# Minibinder substitutions against an insect chitin-binding domain protein

The target is a chitin-binding type-2 domain-containing protein from Neoptera.

Target sequence: MNSFIALFAIISCGVAQNFKCPEKNGFYPDLVQCDLYYHCVNGEAEEKLCPDGLLFDDGNPSHERCDTSVNVDCGDRTELQEPKATKGCPRANGFFRHPDEEVCDKFVNCIDGVPNEMPCPPSLVYDDAASSCTWAVDSVRKCTTTKRDSLDDGFSCPEGEVMGPNGRTLPHPTFAHPDDCQKFYICRNGVTPQHGSCADNQVYNEETFQCDEPENVPGCENWFDEDKKKP

Starting minibinder: QNIDLSEVEFRLSLEDLEELVEELKKLRDSPNPDDIDAEELQKKFKKYFGENFDWKEFKIYLPFYAKAFEKLLERRLQ

Backbone model:
Amino acid sequence: MNSFIALFAIISCGVAQNFKCPEKNGFYPDLVQCDLYYHCVNGEAEEKLCPDGLLFDDGNPSHERCDTSVNVDCGDRTELQEPKATKGCPRANGFFRHPDEEVCDKFVNCIDGVPNEMPCPPSLVYDDAASSCTWAVDSVRKCTTTKRDSLDDGFSCPEGEVMGPNGRTLPHPTFAHPDDCQKFYICRNGVTPQHGSCADNQVYNEETFQCDEPENVPGCENWFDEDKKKP
Amino acid sequence: QNIDLSEVEFRLSLEDLEELVEELKKLRDSPNPDDIDAEELQKKFKKYFGENFDWKEFKIYLPFYAKAFEKLLERRLQ
Repeated sequence: MNSFIALFAIISCGVAQNFKCPEKNGFYPDLVQCDLYYHCVNGEAEEKLCPDGLLFDDGNPSHERCDTSVNVDCGDRTELQEPKATKGCPRANGFFRHPDEEVCDKFVNCIDGVPNEMPCPPSLVYDDAASSCTWAVDSVRKCTTTKRDSLDDGFSCPEGEVMGPNGRTLPHPTFAHPDDCQKFYICRNGVTPQHGSCADNQVYNEETFQCDEPENVPGCENWFDEDKKKP
Repeated sequence: QNIDLSEVEFRLSLEDLEELVEELKKLRDSPNPDDIDAEELQKKFKKYFGENFDWKEFKIYLPFYAKAFEKLLERRLQ
């Protein structure tokens, strides 16, 4: 009877032996994990990890760059490190939805685990699917307001969608000002009215939703004549 | 103060929008954003954003502006 003596040598080589450097030198993405990358030096790979919430930008092998998700397309690299959450930050770094689900025009900027509430630029809403402030029409997030504000001259945004020249709904429709060819109203997200004005020597064209030459806008052809202002 | 993107949308031709998207990508990718000449950028970007453009305020939101204008360009190209 033969005794099997099996010596299992546990060889703890660096896990980097699973990664083959595409070039001798550079920074290369992991195939599966978006915040994992490799620093290759003379063909030898060293595994590197972005700070939690940042992603490896594989756009230039000469640059070691971890960046926010708005700037990095992970593509097929769908895995991430374990989150290092804190109070107010789902990950140590990044952009996150405001904790009040009804607040769509603000977001939280986490920096090293510290939450900072910030407003989106006007006319934009935060969409966590895009990790960005974006146009409401492009967002999968449904953000509505029930209040229709009025401007100081009594203008309020009409209900309903406005169709643009490309056959697409305008996210921020505009309307001609009744008394001034150079002015118009903007309805942010269809509901929040705002004053707008064309540049010098231009007037608003309500048929194109753009500022235009006076000669192209019926009733405004002479708007800039010194002695022929609207009544 | 803050740029209202809905107002800017009406002033931009397709060519201006393409130029703006490329400029915003360059600025986002700049390794030293604090070394950028703010006066030069303010002159350059008045064309797109008007007299009240402020680079320091704009820089805070640069990734969002870049993404928003990229989406706008995509819509116009359809």

All structures and binding effects here come from computation, and none has been measured.

## The binder's N-terminus and first two helices

The first variant changes binder Gln1 to Gly, which is computed to be neutral. Neither residue makes a lasting contact with the target, so removing this terminal side chain gives up nothing obvious. The starting design remains the current lead.

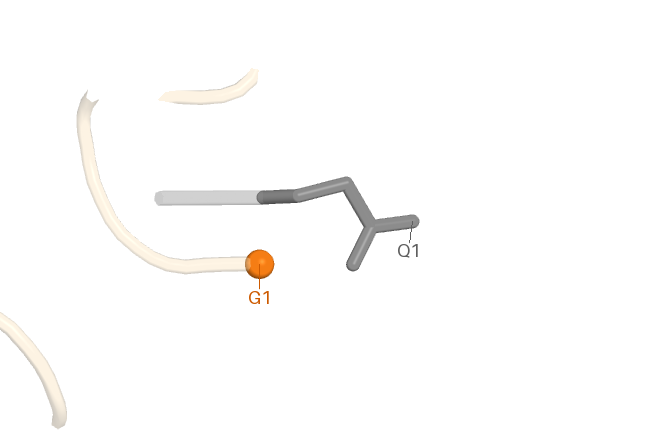
Gln1 to Gly, with the old side chain in gray and the new one in orange; target residues are blue in the close-ups, but none is near enough to appear here. These views use one predicted model apiece and draw its polar contacts as dashes; a bond that most other predictions lack is treated as absent in the text.

Arg28 to Lys, in binder helix 2, also makes no appreciable computed difference. Arginine rests against target Asn71, whereas lysine keeps the positive charge but only grazes target Asn71 and Arg65. The closer contact seems to be worth little.

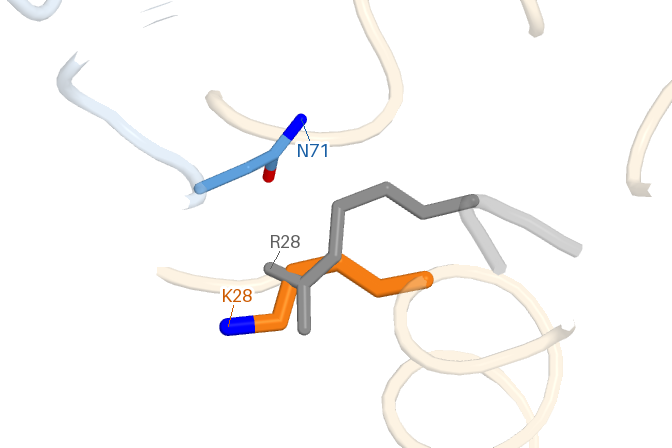
Arg28 to Lys beside target Asn71.

Pairing Phe10 to Ala, in helix 1, with Arg28 to Lys is computed to be neutral as well. Position 10 has no persistent target contact with either residue, so the deleted ring has no evident interface role in this design. Lys28 now lies against target Asn71, and binder Leu72 picks up target Trp135. Neither substitution is kept.

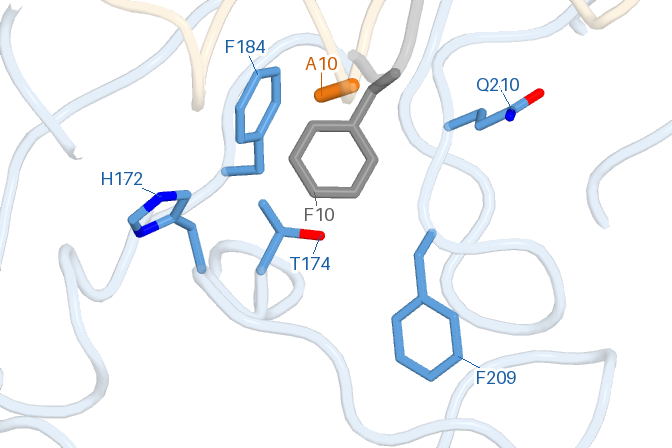
Phe10 to Ala, with target His172, Thr174, Phe184, Phe209 and Gln210.

For Ser6 to Gln, in helix 1, the computed effect is negligible. Serine hydrogen-bonds to target Ser123, while the longer glutamine leans on target Arg188 instead. Binder Asp4 also loses its hydrogen bond to Ser123, and binder Ala68 loses contact with target Leu124. Either the new contact offsets these losses or they matter little.

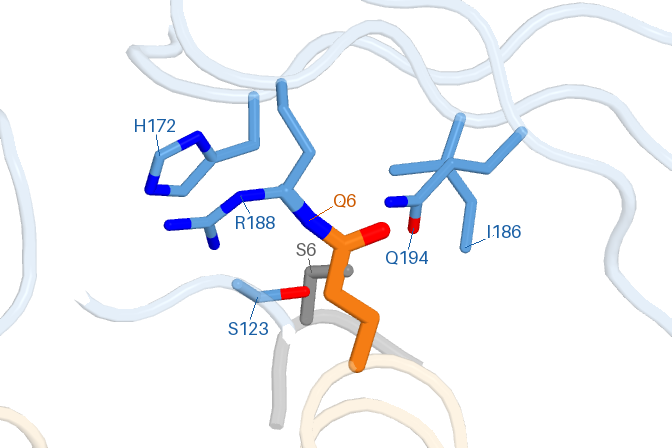
Ser6 to Gln among target Ser123, His172, Ile186, Arg188 and Gln194.

## Helix 4 and the region around target Asn71

Changing binder Pro63 to Ala in helix 4 is computed to be neither favorable nor unfavorable. The proline ring sits against target Val70, and alanine merely brushes target Val70 and Asn71. Elsewhere, binder Arg75 gains a backbone-mediated hydrogen bond with target Asn166, and binder Ala68 leaves target Leu124. Proline's rigidity and packing appear dispensable here.

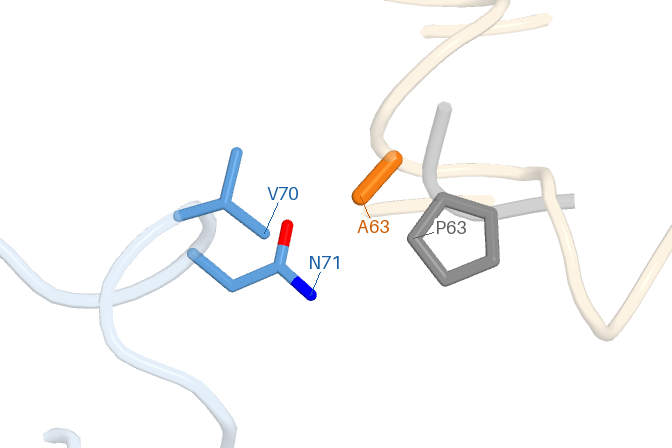
Pro63 to Ala next to target Val70 and Asn71.

Further along helix 4, Lys71 to Tyr is computed to be unfavorable. Lysine only skims target Trp135 and Asp138, while tyrosine presses against both. Binder Phe10 and Leu72 also gain contacts with target Phe184 and Trp135, respectively, but the salt bridge from binder Arg75 to Asp138 disappears.

More contact is evidently not enough. A rigid, uncharged ring may suit the space beside an aspartate less well than a flexible, positive lysine, though the contacts do not establish the cause. The current lead keeps Lys71.

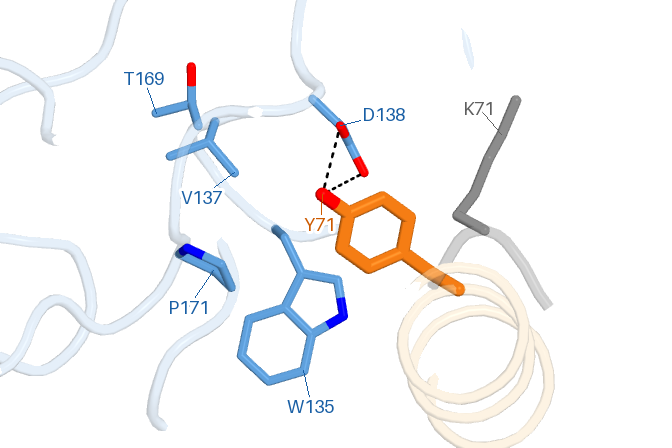
Lys71 to Tyr, with target Trp135, Val137, Asp138, Thr169 and Pro171.

Back in helix 2, Arg28 to Glu together with Asp29 to Glu comes out neutral in the computation. Glu28 retains only a glancing contact with target Asn71, and position 29 engages the target with neither side chain. Binder Phe10, far from both substitutions, settles against target Phe184 and Cys211. Even a charge reversal at position 28 is tolerated in this pair.

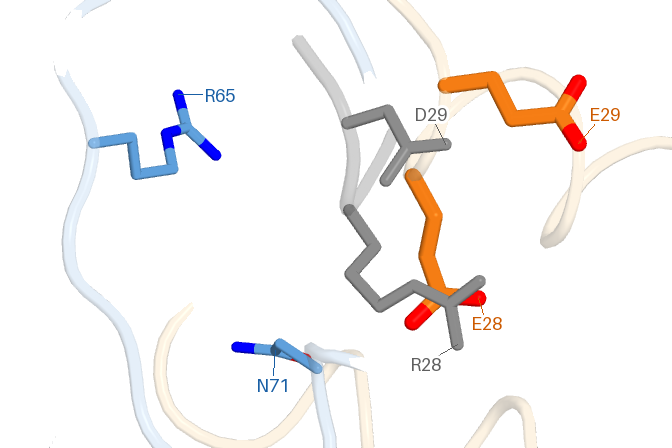
Arg28 to Glu and Asp29 to Glu near target Arg65 and Asn71.

Arg28 to Ser likewise produces no meaningful computed change. The short serine gives up the contact with target Asn71 and finds no replacement. With positive, negative and small polar residues all faring similarly, position 28 looks peripheral, and the current lead retains arginine.

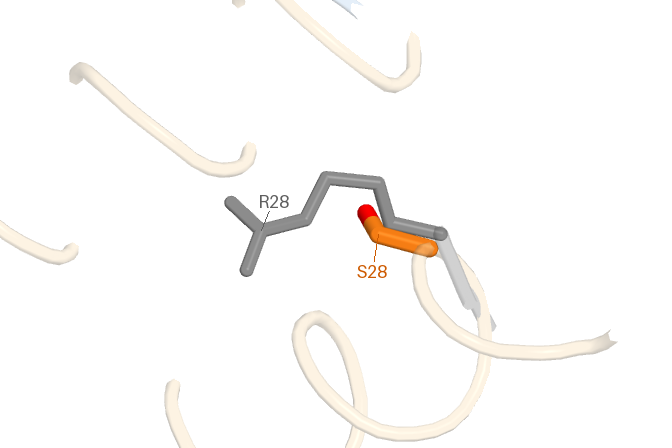
Arg28 to Ser, with the old binder overlaid on the new pose and no target residue close enough to draw.

Replacing binder Tyr65 with Arg in helix 4 is computed to be unfavorable. Tyrosine lies against target Pro121, a common pairing in which an aromatic face covers the nonpolar proline ring. The arginine variant cannot be placed on the target with confidence, so its contacts cannot be interpreted. Losing that aromatic cover is a plausible cause, and Tyr65 stays.

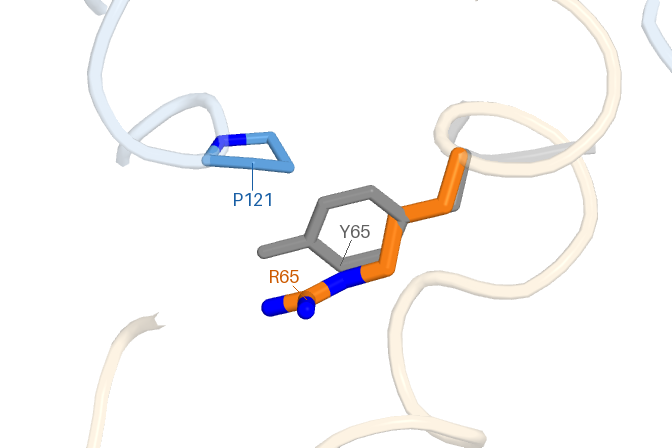
Tyr65 to Arg at target Pro121.

Binder Ile60 to Phe, also in helix 4, is computed to be favorable. Isoleucine just reaches target Met118, whereas phenylalanine fits against target Phe95, Phe107, Asn109 and Met118. Binder Tyr61 gives up its own contact with Met118, and binder Phe10 gains one with target Phe184.

The likely explanation is that the larger, flat side chain covers a mostly hydrophobic patch that isoleucine leaves underfilled. This variant becomes the current lead.

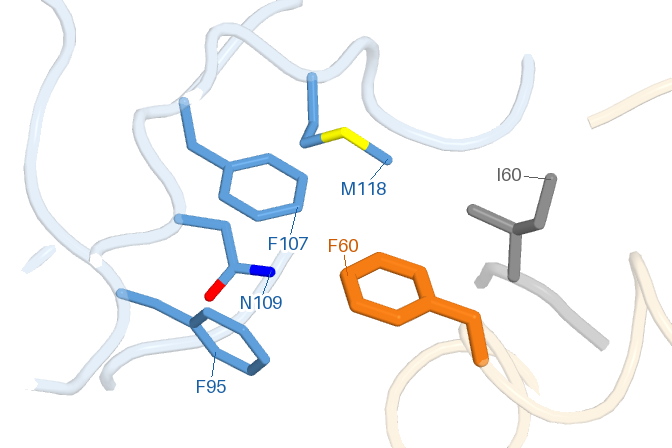
Ile60 to Phe, with target Phe95, Phe107, Asn109 and Met118.

## The surfaces around target Trp135 and Pro121

With Phe60 in place, Ser6 to Leu is computed to be favorable. Serine's hydrogen bond to target Ser123 goes, as does the one from binder Asp4. In exchange, leucine nestles among target Trp135, His172, Ile186 and Arg188, and binder Lys71 closes onto Trp135.

Rings, an isoleucine and the aliphatic stem of an arginine all offer surface for a nonpolar side chain. Since the similarly sized but polar glutamine was neutral in the starting design, hydrophobic character probably matters along with reach. Leu6 joins the current lead.

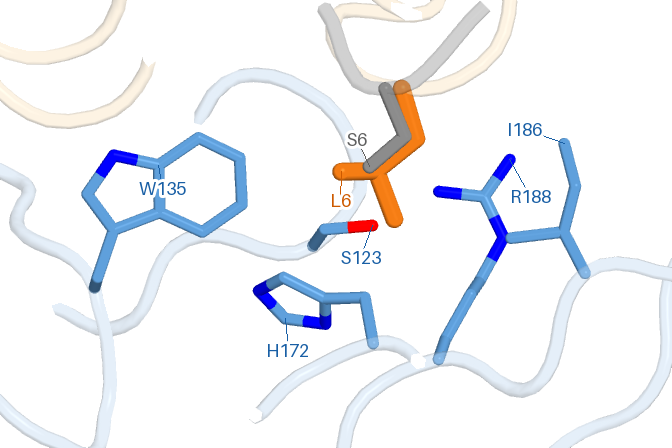
Ser6 to Leu among target Ser123, Trp135, His172, Ile186 and Arg188.

The computed effect of Tyr61 to Phe, in helix 4, is strongly unfavorable. Both rings contact target Phe107 and Pro121, but only tyrosine hydrogen-bonds to the backbone of target Pro119. Binder Phe64 also loses its contact with Pro121.

Chemically, the substitution removes just a hydroxyl group, which points to that hydrogen bond as an important anchor. It may both satisfy a backbone carbonyl and hold the neighboring aromatic residues in register. Tyr61 is retained.

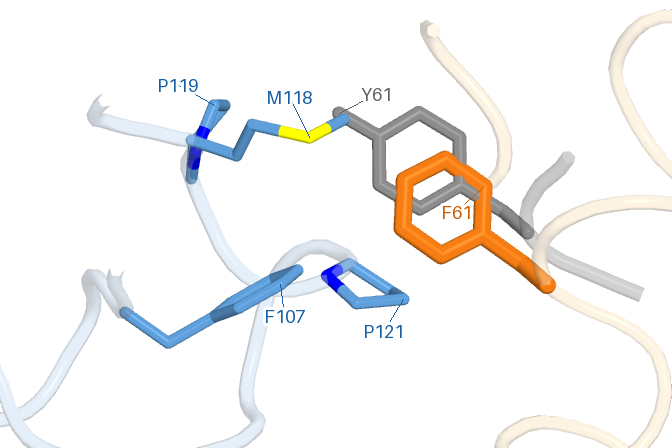
Tyr61 to Phe, with target Phe107, Met118, Pro119 and Pro121.

Near the end of helix 4, Arg75 to Asn is computed to be neutral. The salt bridge to target Asp138 gives way to faint contacts with target Asn166 and Pro171, and binder Asp4 loses a salt bridge to target Arg188. Charge pairs often contribute little when water competes for them, which may apply here. This also suggests that losing the Arg75 bridge does not by itself explain the Lys71 to Tyr result.

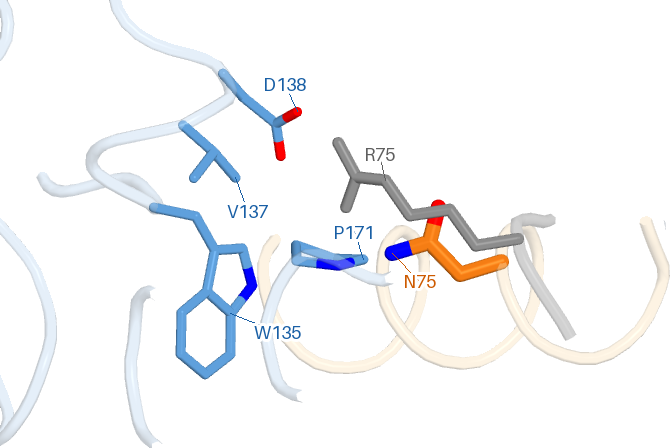
Arg75 to Asn, with target Trp135, Val137, Asp138 and Pro171.

In helix 1, the combination of Leu6 to Ala and Phe10 to Ala is computed to be unfavorable. Of leucine's partners, Ala6 keeps only target His172. Phe10, which in the current lead rests on target Thr174, Phe184 and Ile186, gives way to an alanine that touches Phe184 and forms a backbone-to-backbone hydrogen bond with target Cys211. Binder Glu7 moves against Ile186.

Emptying the space around position 6 would fit the earlier gain from leucine, but this variant cannot separate the two substitutions. Both are dropped.

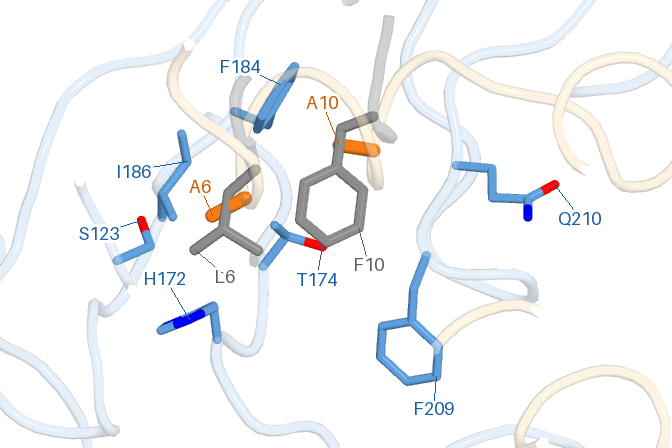
Leu6 to Ala and Phe10 to Ala, with target residues including His172, Thr174, Phe184 and Ile186.

Combining Asn2 to Met, in the N-terminal loop, with Phe10 to Ala is computed to be favorable. Asn2 has no stable target contact in the current lead, while methionine stretches along target Pro119, Cys120, Pro121 and Pro122. Ala10 again gives up target Thr174 and Ile186, keeps Phe184 and makes the backbone hydrogen bond with Cys211.

Binder Arg11 and Arg76 gain contacts with target Cys198 and Gln210, respectively. Lost are the salt bridge from binder Asp4 to target Arg188 and the packing of binder Leu5 on target Leu124 and binder Phe64 on target Pro121.

A flexible, nonpolar methionine plausibly suits the proline-rich loop, and a small residue at position 10 may let the backbones approach. Neither substitution is tested alone, so the credit belongs to the pair, and both enter the current lead.

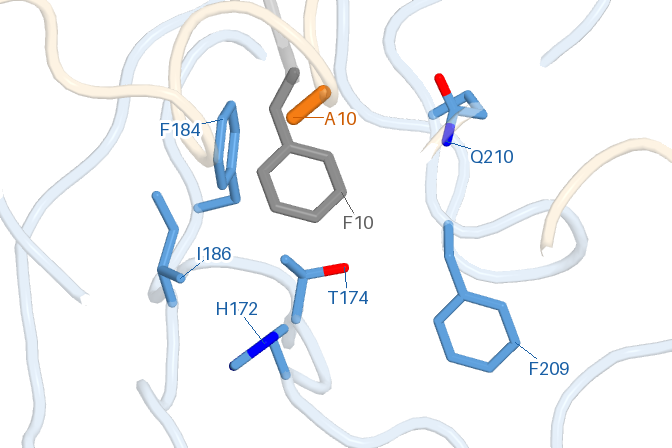
Phe10 to Ala, with target His172, Thr174, Phe184, Ile186, Phe209 and Gln210.

## The binder's loops and tail

Leu12 to His, in the loop after helix 1, is computed to make no real difference. Leucine hardly reaches target Gln210, and histidine forms a hydrogen bond with it involving the backbone. Binder Glu7 and Arg11 gain hydrogen bonds to the backbone of target Ser197. Meanwhile, binder Leu6, Arg11 and Arg76 lose their packing against target Arg188, Cys198 and Gln210, respectively. This looks like an even exchange, and Leu12 stays.

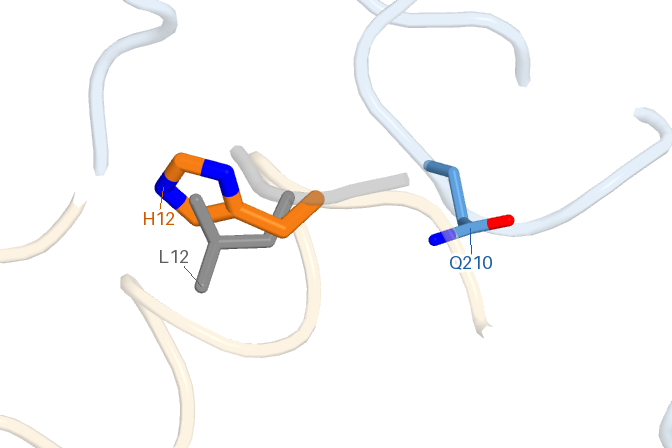
Leu12 to His beside target Gln210.

Making Ile3 to Val and Pro33 to Asn together, both in loops, gives a neutral computed result. Valine, like isoleucine, only skirts target Pro121 and Pro122, and asparagine drops proline's marginal contact with target Arg65. Hydrogen bonds appear with target Ser197 and Gln202, while binder contacts with target Asp138, Arg188 and Gln210 fall away. Neither position seems to carry much of the interface, and the pair is not adopted.

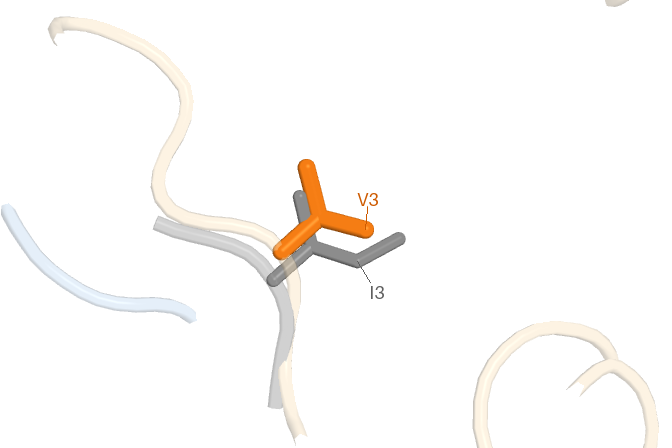
Ile3 to Val, with no target residue near enough to be shown.

At the C-terminus, Gln78 to His is computed to be neutral. Glutamine lightly touches target Asn166 and Arg168, and histidine makes a backbone-mediated hydrogen bond with Arg168. The bonds from binder Glu7 and Arg11 to target Ser197 appear again, while Arg11 leaves target Cys198. A hydrogen bond from a presumably mobile chain end may add little, and the current lead is unchanged.

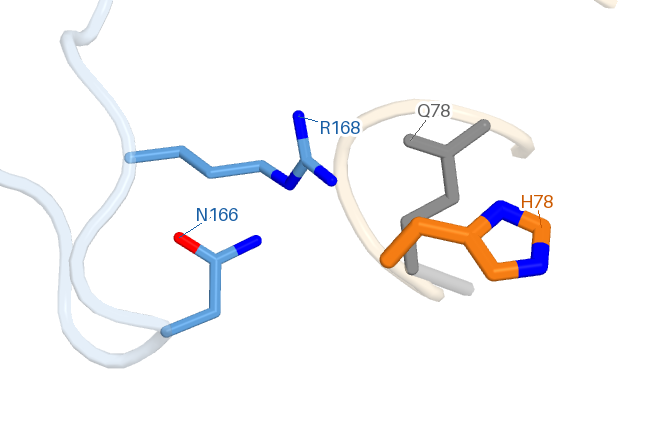
Gln78 to His near target Asn166 and Arg168.

## The whole interface

The best design carries Asn2 to Met, Ser6 to Leu, Phe10 to Ala and Ile60 to Phe. It is computed to be far more favorable than the starting design, and its interface is predicted with confidence.

Final minibinder: QMIDLLEVEARLSLEDLEELVEELKKLRDSPNPDDIDAEELQKKFKKYFGENFDWKEFKFYLPFYAKAFEKLLERRLQ

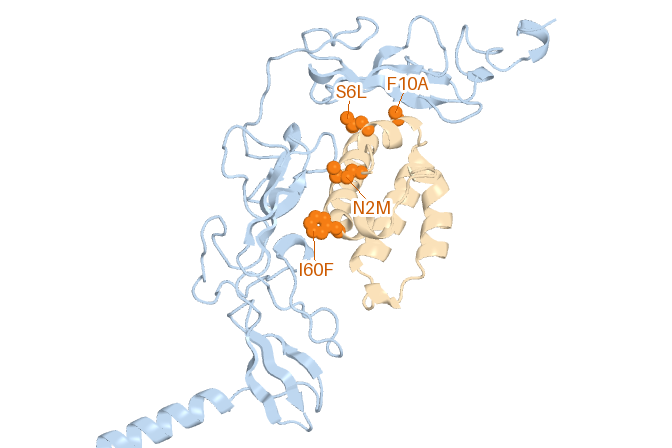
The final complex, with the target in pale blue, the binder in pale orange and the side chains that differ from the start as orange spheres.

The predictions favor an aromatic face on helix 4. Binder Phe60 covers the patch formed by target Phe95, Phe107 and Met118, and binder Tyr65 covers target Pro121. Position 61 calls for tyrosine, whose hydroxyl can reach the backbone of target Pro119. Binder Phe64 shares the aromatic patch and Ala68 sits against target Leu124 and Trp135, although neither is tested by substitution.

At the binder's N-terminal end, the predictions favor a hydrophobic residue such as leucine at position 6, between target Trp135, His172, Ile186 and Arg188. They also favor, as a pair, Met2 along the target's proline-rich loop and a small Ala10 beside target Phe184 and Cys211.

The changes to avoid, by these predictions, are removing the Tyr61 hydroxyl, putting arginine at position 65, replacing Lys71 with tyrosine, and shrinking positions 6 and 10 together. The substitutions tried at the chain ends, in helix 2 and at Arg75 have little computed effect. The predicted gains come with better nonpolar coverage of the target, provided the Tyr61 hydrogen bond is preserved.